Interviewer: The target is UPF0102 protein SAMN06295998_103262, from Rhodobacterales: MTGEVSYLAGEAAEKSVARDYERRGYRVARARWRGAGGEIDLILERDGMVVFVEVKKSRSFTRAAMRISAAQQQRIFDAAETYLGSCPNGAMTDCRVDVALVDAFGRIEVIENAFGR

The starting binder is a nanobody, numbered sequentially along its chain: QLQLVESGGGLVQPGGSLRLSCEASGFTFSDLYSGWYRQAPGKQRELVAFIMKRGFMNYADSVKGRFTISRDNAKNTVYLQMNSLRPEDTAIYYCATWVLEDDDDDDVYEYWGKGTPVTVSS

Folding the sequences together gives this model.
Amino acid sequence: MTGEVSYLAGEAAEKSVARDYERRGYRVARARWRGAGGEIDLILERDGMVVFVEVKKSRSFTRAAMRISAAQQQRIFDAAETYLGSCPNGAMTDCRVDVALVDAFGRIEVIENAFGR
Amino acid sequence: QLQLVESGGGLVQPGGSLRLSCEASGFTFSDLYSGWYRQAPGKQRELVAFIMKRGFMNYADSVKGRFTISRDNAKNTVYLQMNSLRPEDTAIYYCATWVLEDDDDDDVYEYWGKGTPVTVSS
């Protein structure tokens, strides 16, 4: 699969992103988890914080490639709240939603708090 | 007509506090995703704090432990309590919310206030 980002296997991209977060002290709580609004690619935890990650395969790391539509953002939030509802701290659970871009060569760029930007 | 109106900004000394308010008219904040964003001159707009439908919260790292987002459904208002303010918190602060239409389409409408300026300086 030379030169075509769209052909990178999604499972490989998600594993690379998970390892990147683990090196930064996060633990993978779930992968490809299905909630009420749809599937979340990765759910990570560190020090009581829950991080929901949308993994995007992209040829470029431009601001346009980082965008998530308002409708997709809504679906990710609905699924995330399903997960958060099962957490011990309930409404007090800290959370974050990130976007991780991955290219065909496995390079990763993470945009923390990516939605609404 | 749907509107978001921010208030509570102003000039404050470093270490001081402000409470921003965002009042909605034409809709209610209950069951909506809402947030505070800020934009300093010459910089991109950035997330400050976000509150989800069930009250789960998200904060930028730069404000964690100093800022608190909350929602008061009886007053139809979202708040940002800002403590231990620093000069780098100087910006125009915007309230935003996303409203889902209840028909066959997955239409989400984005609403922004006009902004309330905050200046932190000696």

Designer: Every structure and every effect on binding here is a computed prediction, not a measurement.

Interviewer: In the first round, does Y33I+M57I disrupt the binder's association with the target?

Designer: Yes, predicted association is disrupted. In the binder's CDR1, Y33 rests against target Q74 and F77 and hydrogen-bonds to D78 and E81, while M57 in CDR2 only grazes target T93 to C95. Isoleucine has neither tyrosine's ring nor its hydroxyl, but the variant cannot be placed reliably, and neither mutation can be blamed alone.

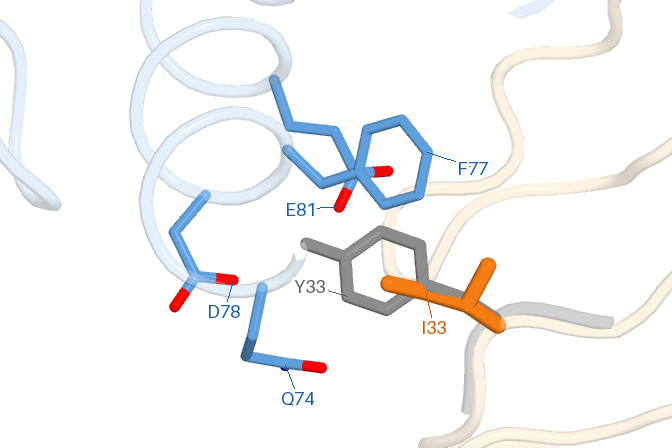
Y33I overlaid on the earlier pose, with the old side chain gray, the new one orange and target Q74, F77, D78 and E81 blue. Throughout, dashed lines are the polar contacts of just the one model drawn; a bond that most other predictions lack is treated as absent in the text.

Interviewer: Does Y33F alone strengthen binding?

Designer: No, predicted binding gets weaker, and the pose becomes uncertain. Only the hydroxyl is removed, which suggests that the starting design relies on its hydrogen bonds to target D78 and E81.

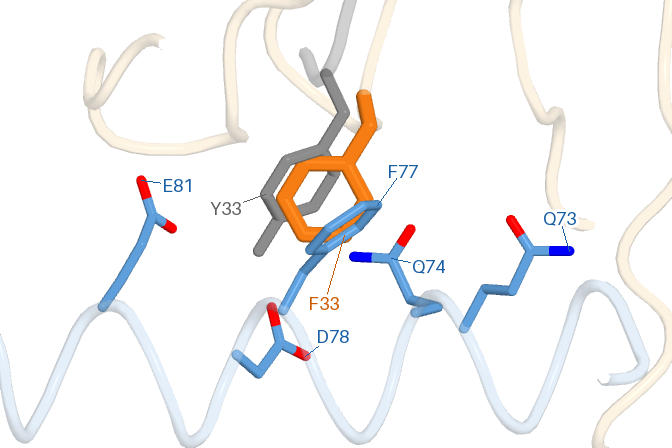
Y33F beside target Q74, F77, D78 and E81.

Interviewer: Does M52H+K53H+M57R favour binding or disfavour it?

Designer: It disfavours it in the prediction. Binder M52 lies against target F77, E81 and C95, and binder K53 forms a salt bridge with target D78. Histidine is more polar than methionine and usually uncharged, so both interactions could suffer, though there is no dependable pose to confirm that.

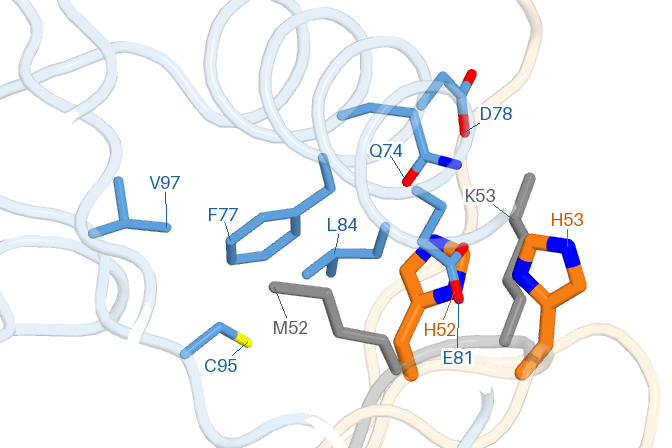
M52H+K53H overlaid on the earlier pose, near target F77, D78, E81 and C95.

Interviewer: Does Y33F+N58S+L100P disrupt association?

Designer: No, predicted association is promoted, and this becomes the working design. F33 loses the hydrogen bonds but stays against target Q74 and F77. Binder N58 touched target C95 and R96 and hydrogen-bonded to N113; the shorter serine bonds to the backbone of C95 instead. In CDR3, P100 brushes target Q74, where leucine had no stable contact, and may stiffen the loop. Since Y33F alone hurt, one or both companions apparently change what suits position 33.

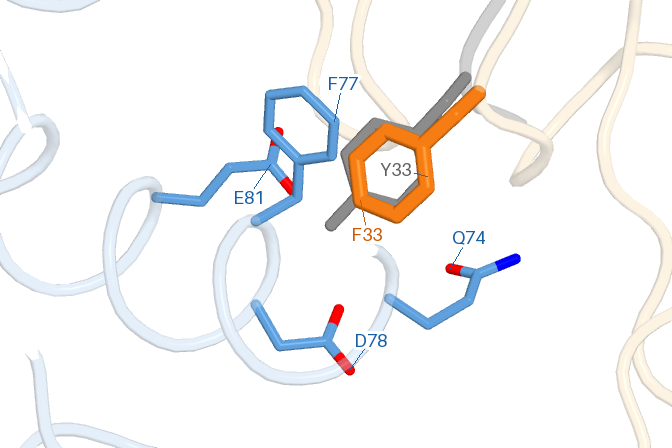
Y33F with target Q74, F77, D78 and E81.

Interviewer: Does F33S+G55Y+S58L strengthen binding?

Designer: No, modelled binding gets much weaker, with no clear pose. Serine removes the ring that met target F77, leucine cannot make the side-chain hydrogen bond to target C95, and tyrosine adds bulk where binder G55 just reached target E81. Any of these could contribute.

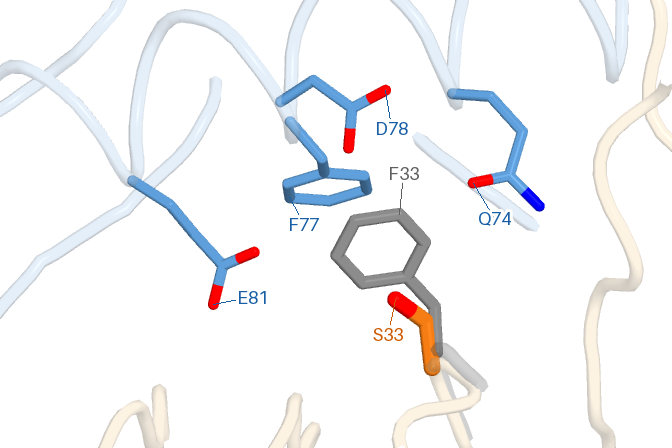
F33S overlaid on the earlier pose, near target Q74, F77, D78 and E81.

Interviewer: Is M52F favourable or unfavourable for binding?

Designer: Favourable, by the prediction, so it joins the working design. Methionine touched target F77, E81 and L84; phenylalanine touches F77, E81 and C95. A rigid aromatic ring plausibly fills this largely nonpolar patch better. Elsewhere, binder F56 gains contact with target G85, while binder W98 loses target A70.

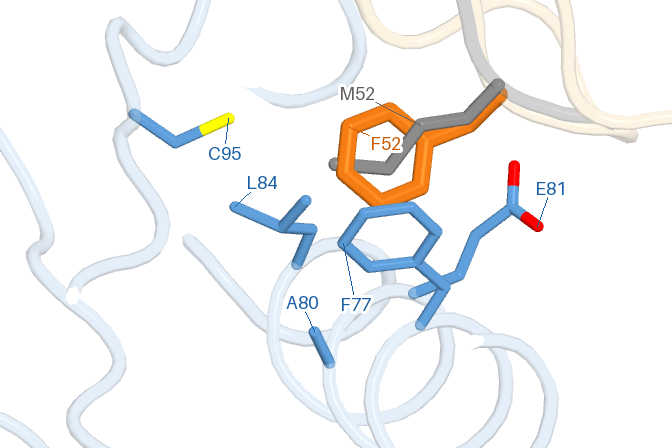
M52F among target F77, A80, E81, L84 and C95.

Interviewer: Does R54L disrupt association?

Designer: Yes, it is predicted to. Like arginine, leucine lies against target E81 and hydrogen-bonds to it through the binder's backbone, although binder W98 loses contact with target Q73. The local contacts don't explain the decline; losing a positive charge beside that glutamate might.

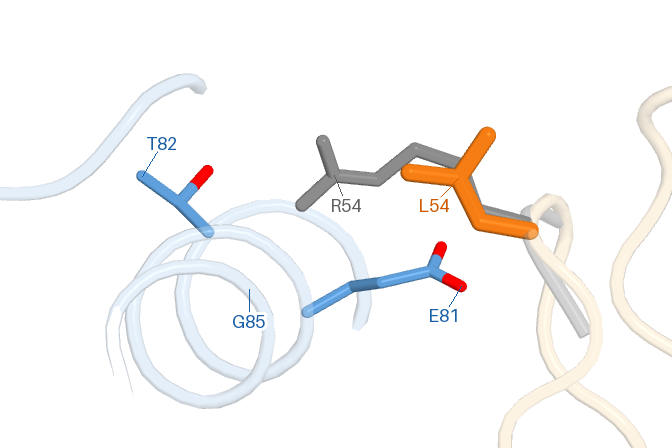
R54L beside target E81, T82 and G85.

Interviewer: Does F52S+V108Y make binding stronger?

Designer: No, it is expected to be far weaker, and the binder has no settled placement. Serine gives up the ring against target F77, E81 and C95. In CDR3, V108 fits against target A70, A71 and Q74, where tyrosine may be too large. The two effects cannot be separated.

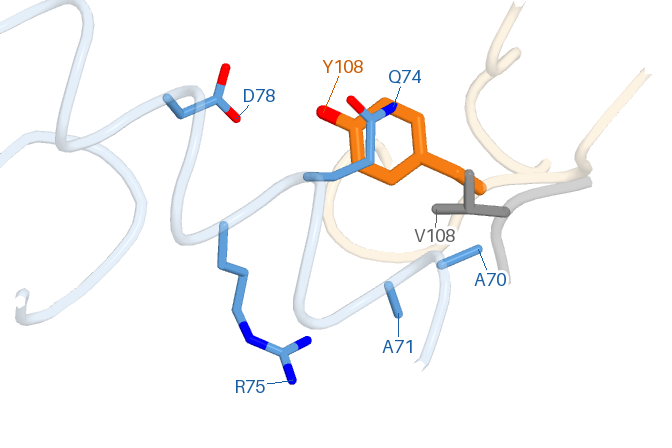
V108Y overlaid on the earlier pose, near target A70, A71 and Q74.

Interviewer: Does K53R favour binding or disfavour it?

Designer: Neither, it seems from the prediction. Arginine preserves the positive charge, the salt bridge to target D78 and the hydrogen bond from the binder's backbone to target E81. The working design keeps lysine.

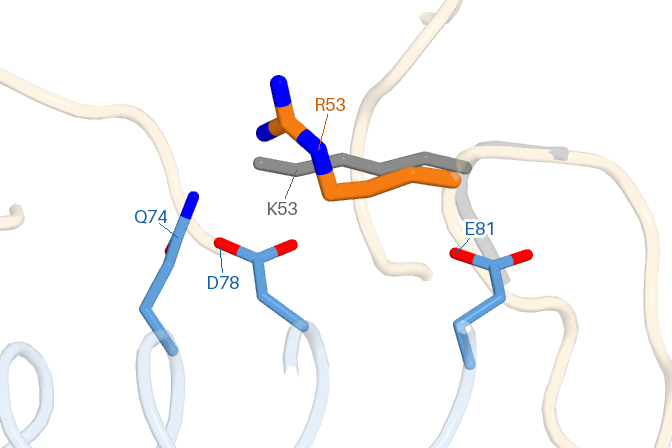
K53R beside target Q74, D78 and E81.

Interviewer: Is association disrupted by R54N+P100S?

Designer: Yes, severely in the prediction, which offers no trustworthy pose. Asparagine removes the charge next to target E81, and serine may loosen CDR3 where proline skimmed target Q74. Both explanations are inferences.

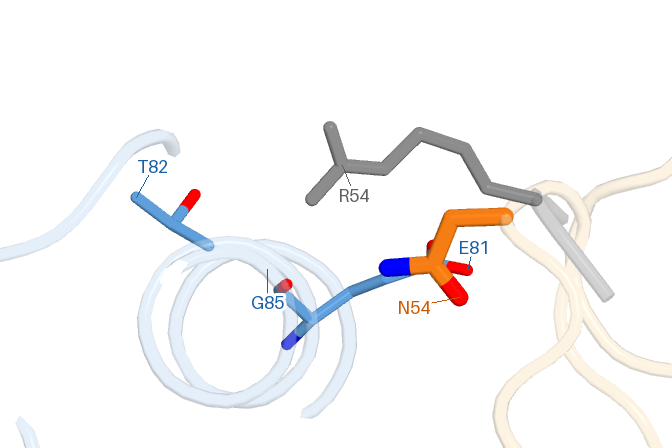
R54N overlaid on the earlier pose, near target E81, T82 and G85.

Interviewer: Does K53R+E110I strengthen binding?

Designer: Yes, it strengthens predicted binding, and both mutations enter the working design. R53 keeps lysine's contacts. Binder E110 had no lasting contact, whereas isoleucine settles against target A70, a good nonpolar match. Binder W98 also gains target A70 and F77, and trades packing against Q73 for a hydrogen bond. As K53R alone made little difference, E110I probably supplies the gain.

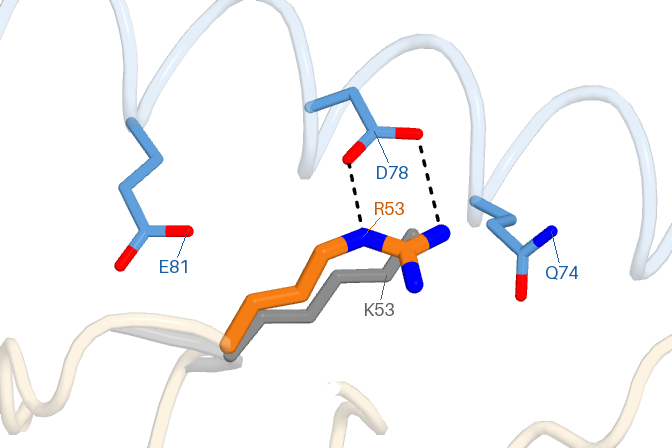
K53R with target Q74, D78 and E81.

Interviewer: Does F56S+V108T favour binding or disfavour it?

Designer: It strongly disfavours modelled binding. Binder F56 covers target E81, L84, G85, G90 and A91, a surface serine is too small to span. Threonine is close to valine in shape but brings a hydroxyl toward target A70 and A71. Poorer nonpolar packing is a reasonable guess, though the new pose is unresolved.

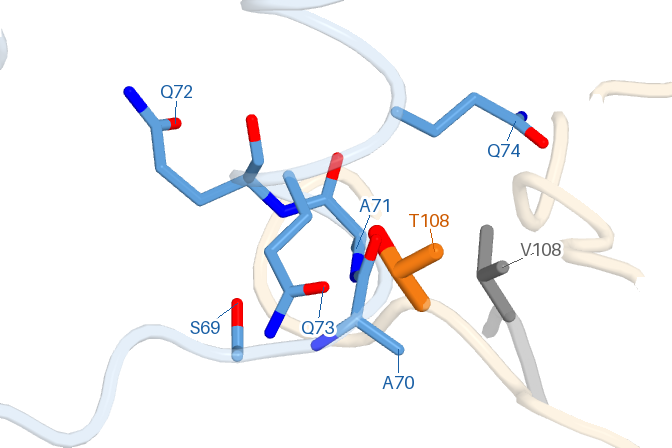
V108T overlaid on the earlier pose, near target A70, A71 and Q74.

Interviewer: Does R54Q+F56H+D105F disrupt association?

Designer: Yes, the predicted disruption is large. The mutations remove the charge beside target E81, put a smaller, more polar ring by target L84, and replace a binder aspartate that lightly touched target A71 and R75. With all three changed and no reliable structure, the cause stays open.

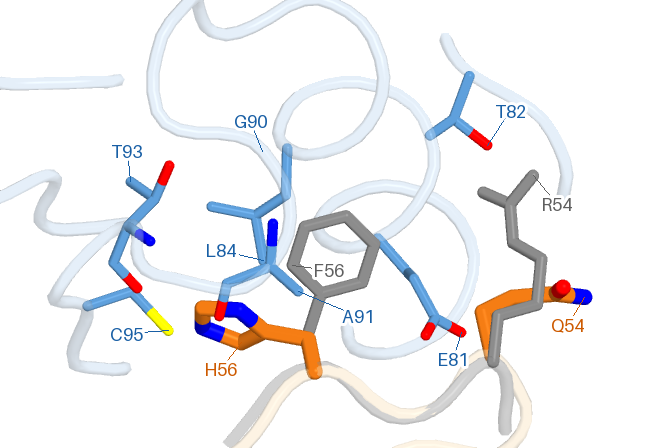
R54Q+F56H overlaid on the earlier pose, near target E81, L84, G90 and A91.

Interviewer: Is binding strengthened by F50Y+S58L+V108A?

Designer: No, computed binding gets much weaker, and no convincing pose emerges. Binder F50, against target F77, acquires a hydroxyl; binder S58 loses the one that bonded to target C95; and alanine offers target A70, A71 and Q74 less surface than valine. Each is a possible cost.

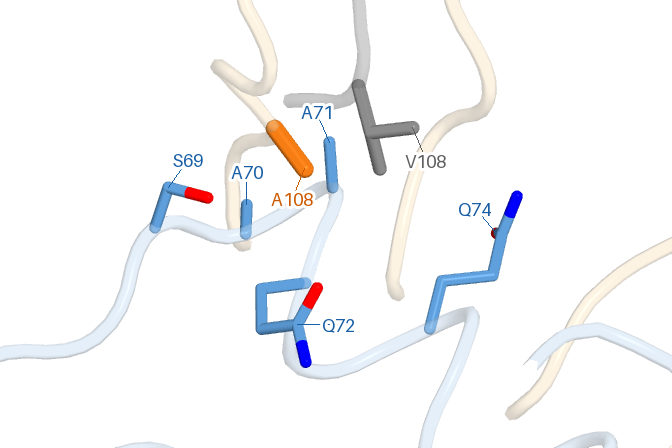
V108A overlaid on the earlier pose, near target A70, A71 and Q74.

Interviewer: On the current working design, does R54L favour binding or disfavour it?

Designer: It disfavours predicted binding, this time heavily. Arginine's contacts with target E81 give way to an uncertain pose. Leucine has now fared worse in two backgrounds, consistent with a preference for positive charge beside that acidic residue.

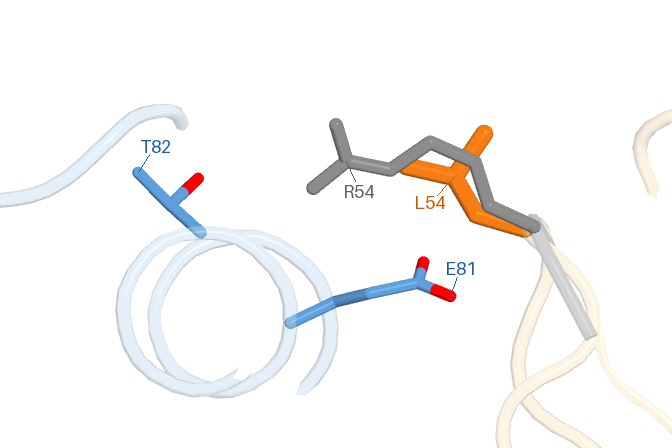
R54L overlaid on the earlier pose, near target E81 and T82.

Interviewer: Does F33Y, restoring the original tyrosine, disrupt association?

Designer: Yes, predicted association is badly disrupted. Yet tyrosine keeps phenylalanine's packing against target Q74, F77 and D78 and regains hydrogen bonds to D78 and E81, while binder W98 adds packing against target Q73. These contacts don't explain the loss. The hydroxyl helps in the starting design and hurts here, so its value seems to depend on the rest of the binder.

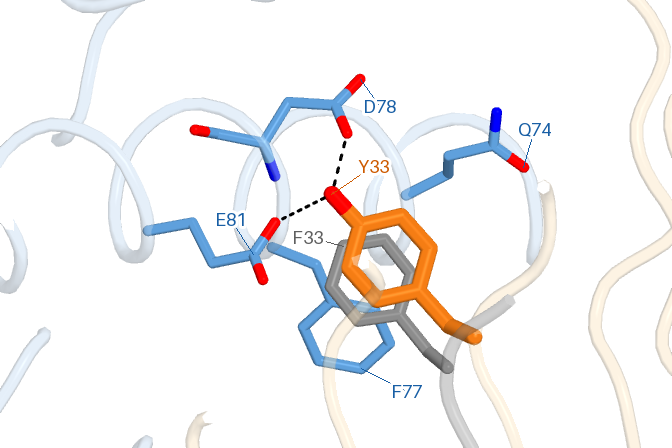
F33Y beside target Q74, F77, D78 and E81.

Interviewer: Does F56S+P100V+D105S strengthen binding?

Designer: No, expected binding falls sharply, and the binder cannot be positioned with confidence. Binder P100 only skimmed target Q74, as binder D105 did target A71 and R75. Losing the broad contact of F56 around target L84 may matter, but so may a change in the shape of CDR3.

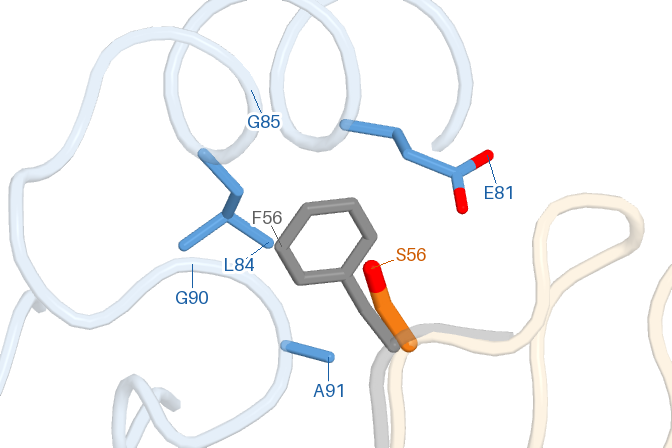
F56S overlaid on the earlier pose, near target E81, L84, G85, G90 and A91.

Interviewer: Does F50Y alone favour binding or disfavour it?

Designer: It greatly disfavours it in the prediction. Phenylalanine sat against target F77, but tyrosine holds no consistent contact. The pose shifts, with binder F33 losing target Q74 and D78, and binder W98 losing target F115. There may be no room or polar partner for the added hydroxyl.

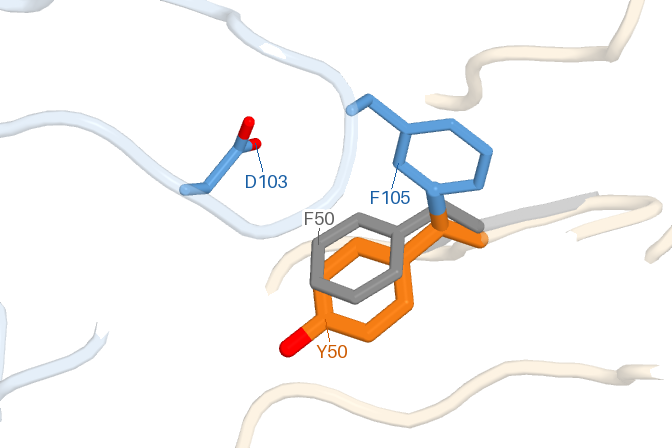
F50Y with the old binder overlaid on the new pose, near target D103 and F105.

Interviewer: Which design comes out best overall?

Designer: The one carrying Y33F+M52F+K53R+N58S+L100P+E110I. Its predicted binding is far better than the starting design's, and its interface is modelled with confidence. Its sequence is: QLQLVESGGGLVQPGGSLRLSCEASGFTFSDLFSGWYRQAPGKQRELVAFIFRRGFMSYADSVKGRFTISRDNAKNTVYLQMNSLRPEDTAIYYCATWVPEDDDDDDVYIYWGKGTPVTVSS

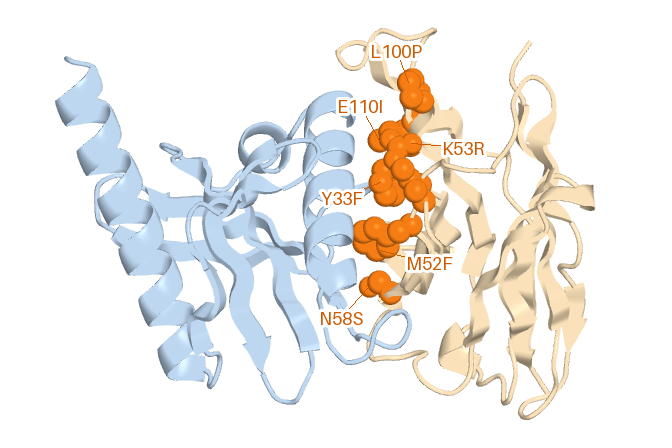
The final complex, with the target pale blue, the binder pale orange and side chains that differ from the start as orange spheres.

Interviewer: What does this target want from a binder?

Designer: The predictions favour a nonpolar, aromatic face over its helix. Binder F33, F50, F52 and W98 gather around target F77, while binder F56 covers target L84, G85, G90 and A91. Alongside, they favour positive charge near target D78 and E81: lysine or arginine at binder position 53, and arginine at 54.

Binder V108 and I110 supply branched, nonpolar side chains against target A70, and the small S58 reaches the backbone of target C95, although S58 and P100 were only ever gained together. The modelled interface also includes hydrogen bonds from framework Y37 and R45 to the backbone of target F115 and G116, and salt bridges from binder K64 and D106 to target D94 and R75, respectively. No round tests those.

The predictions argue against a hydroxyl on the ring at binder position 50, leucine at 54, and tyrosine at 33 once the other mutations are present, despite its extra hydrogen bonds. They also discourage small or polar replacements at 52 and 56 and changes to V108, though that evidence comes only from combined mutations.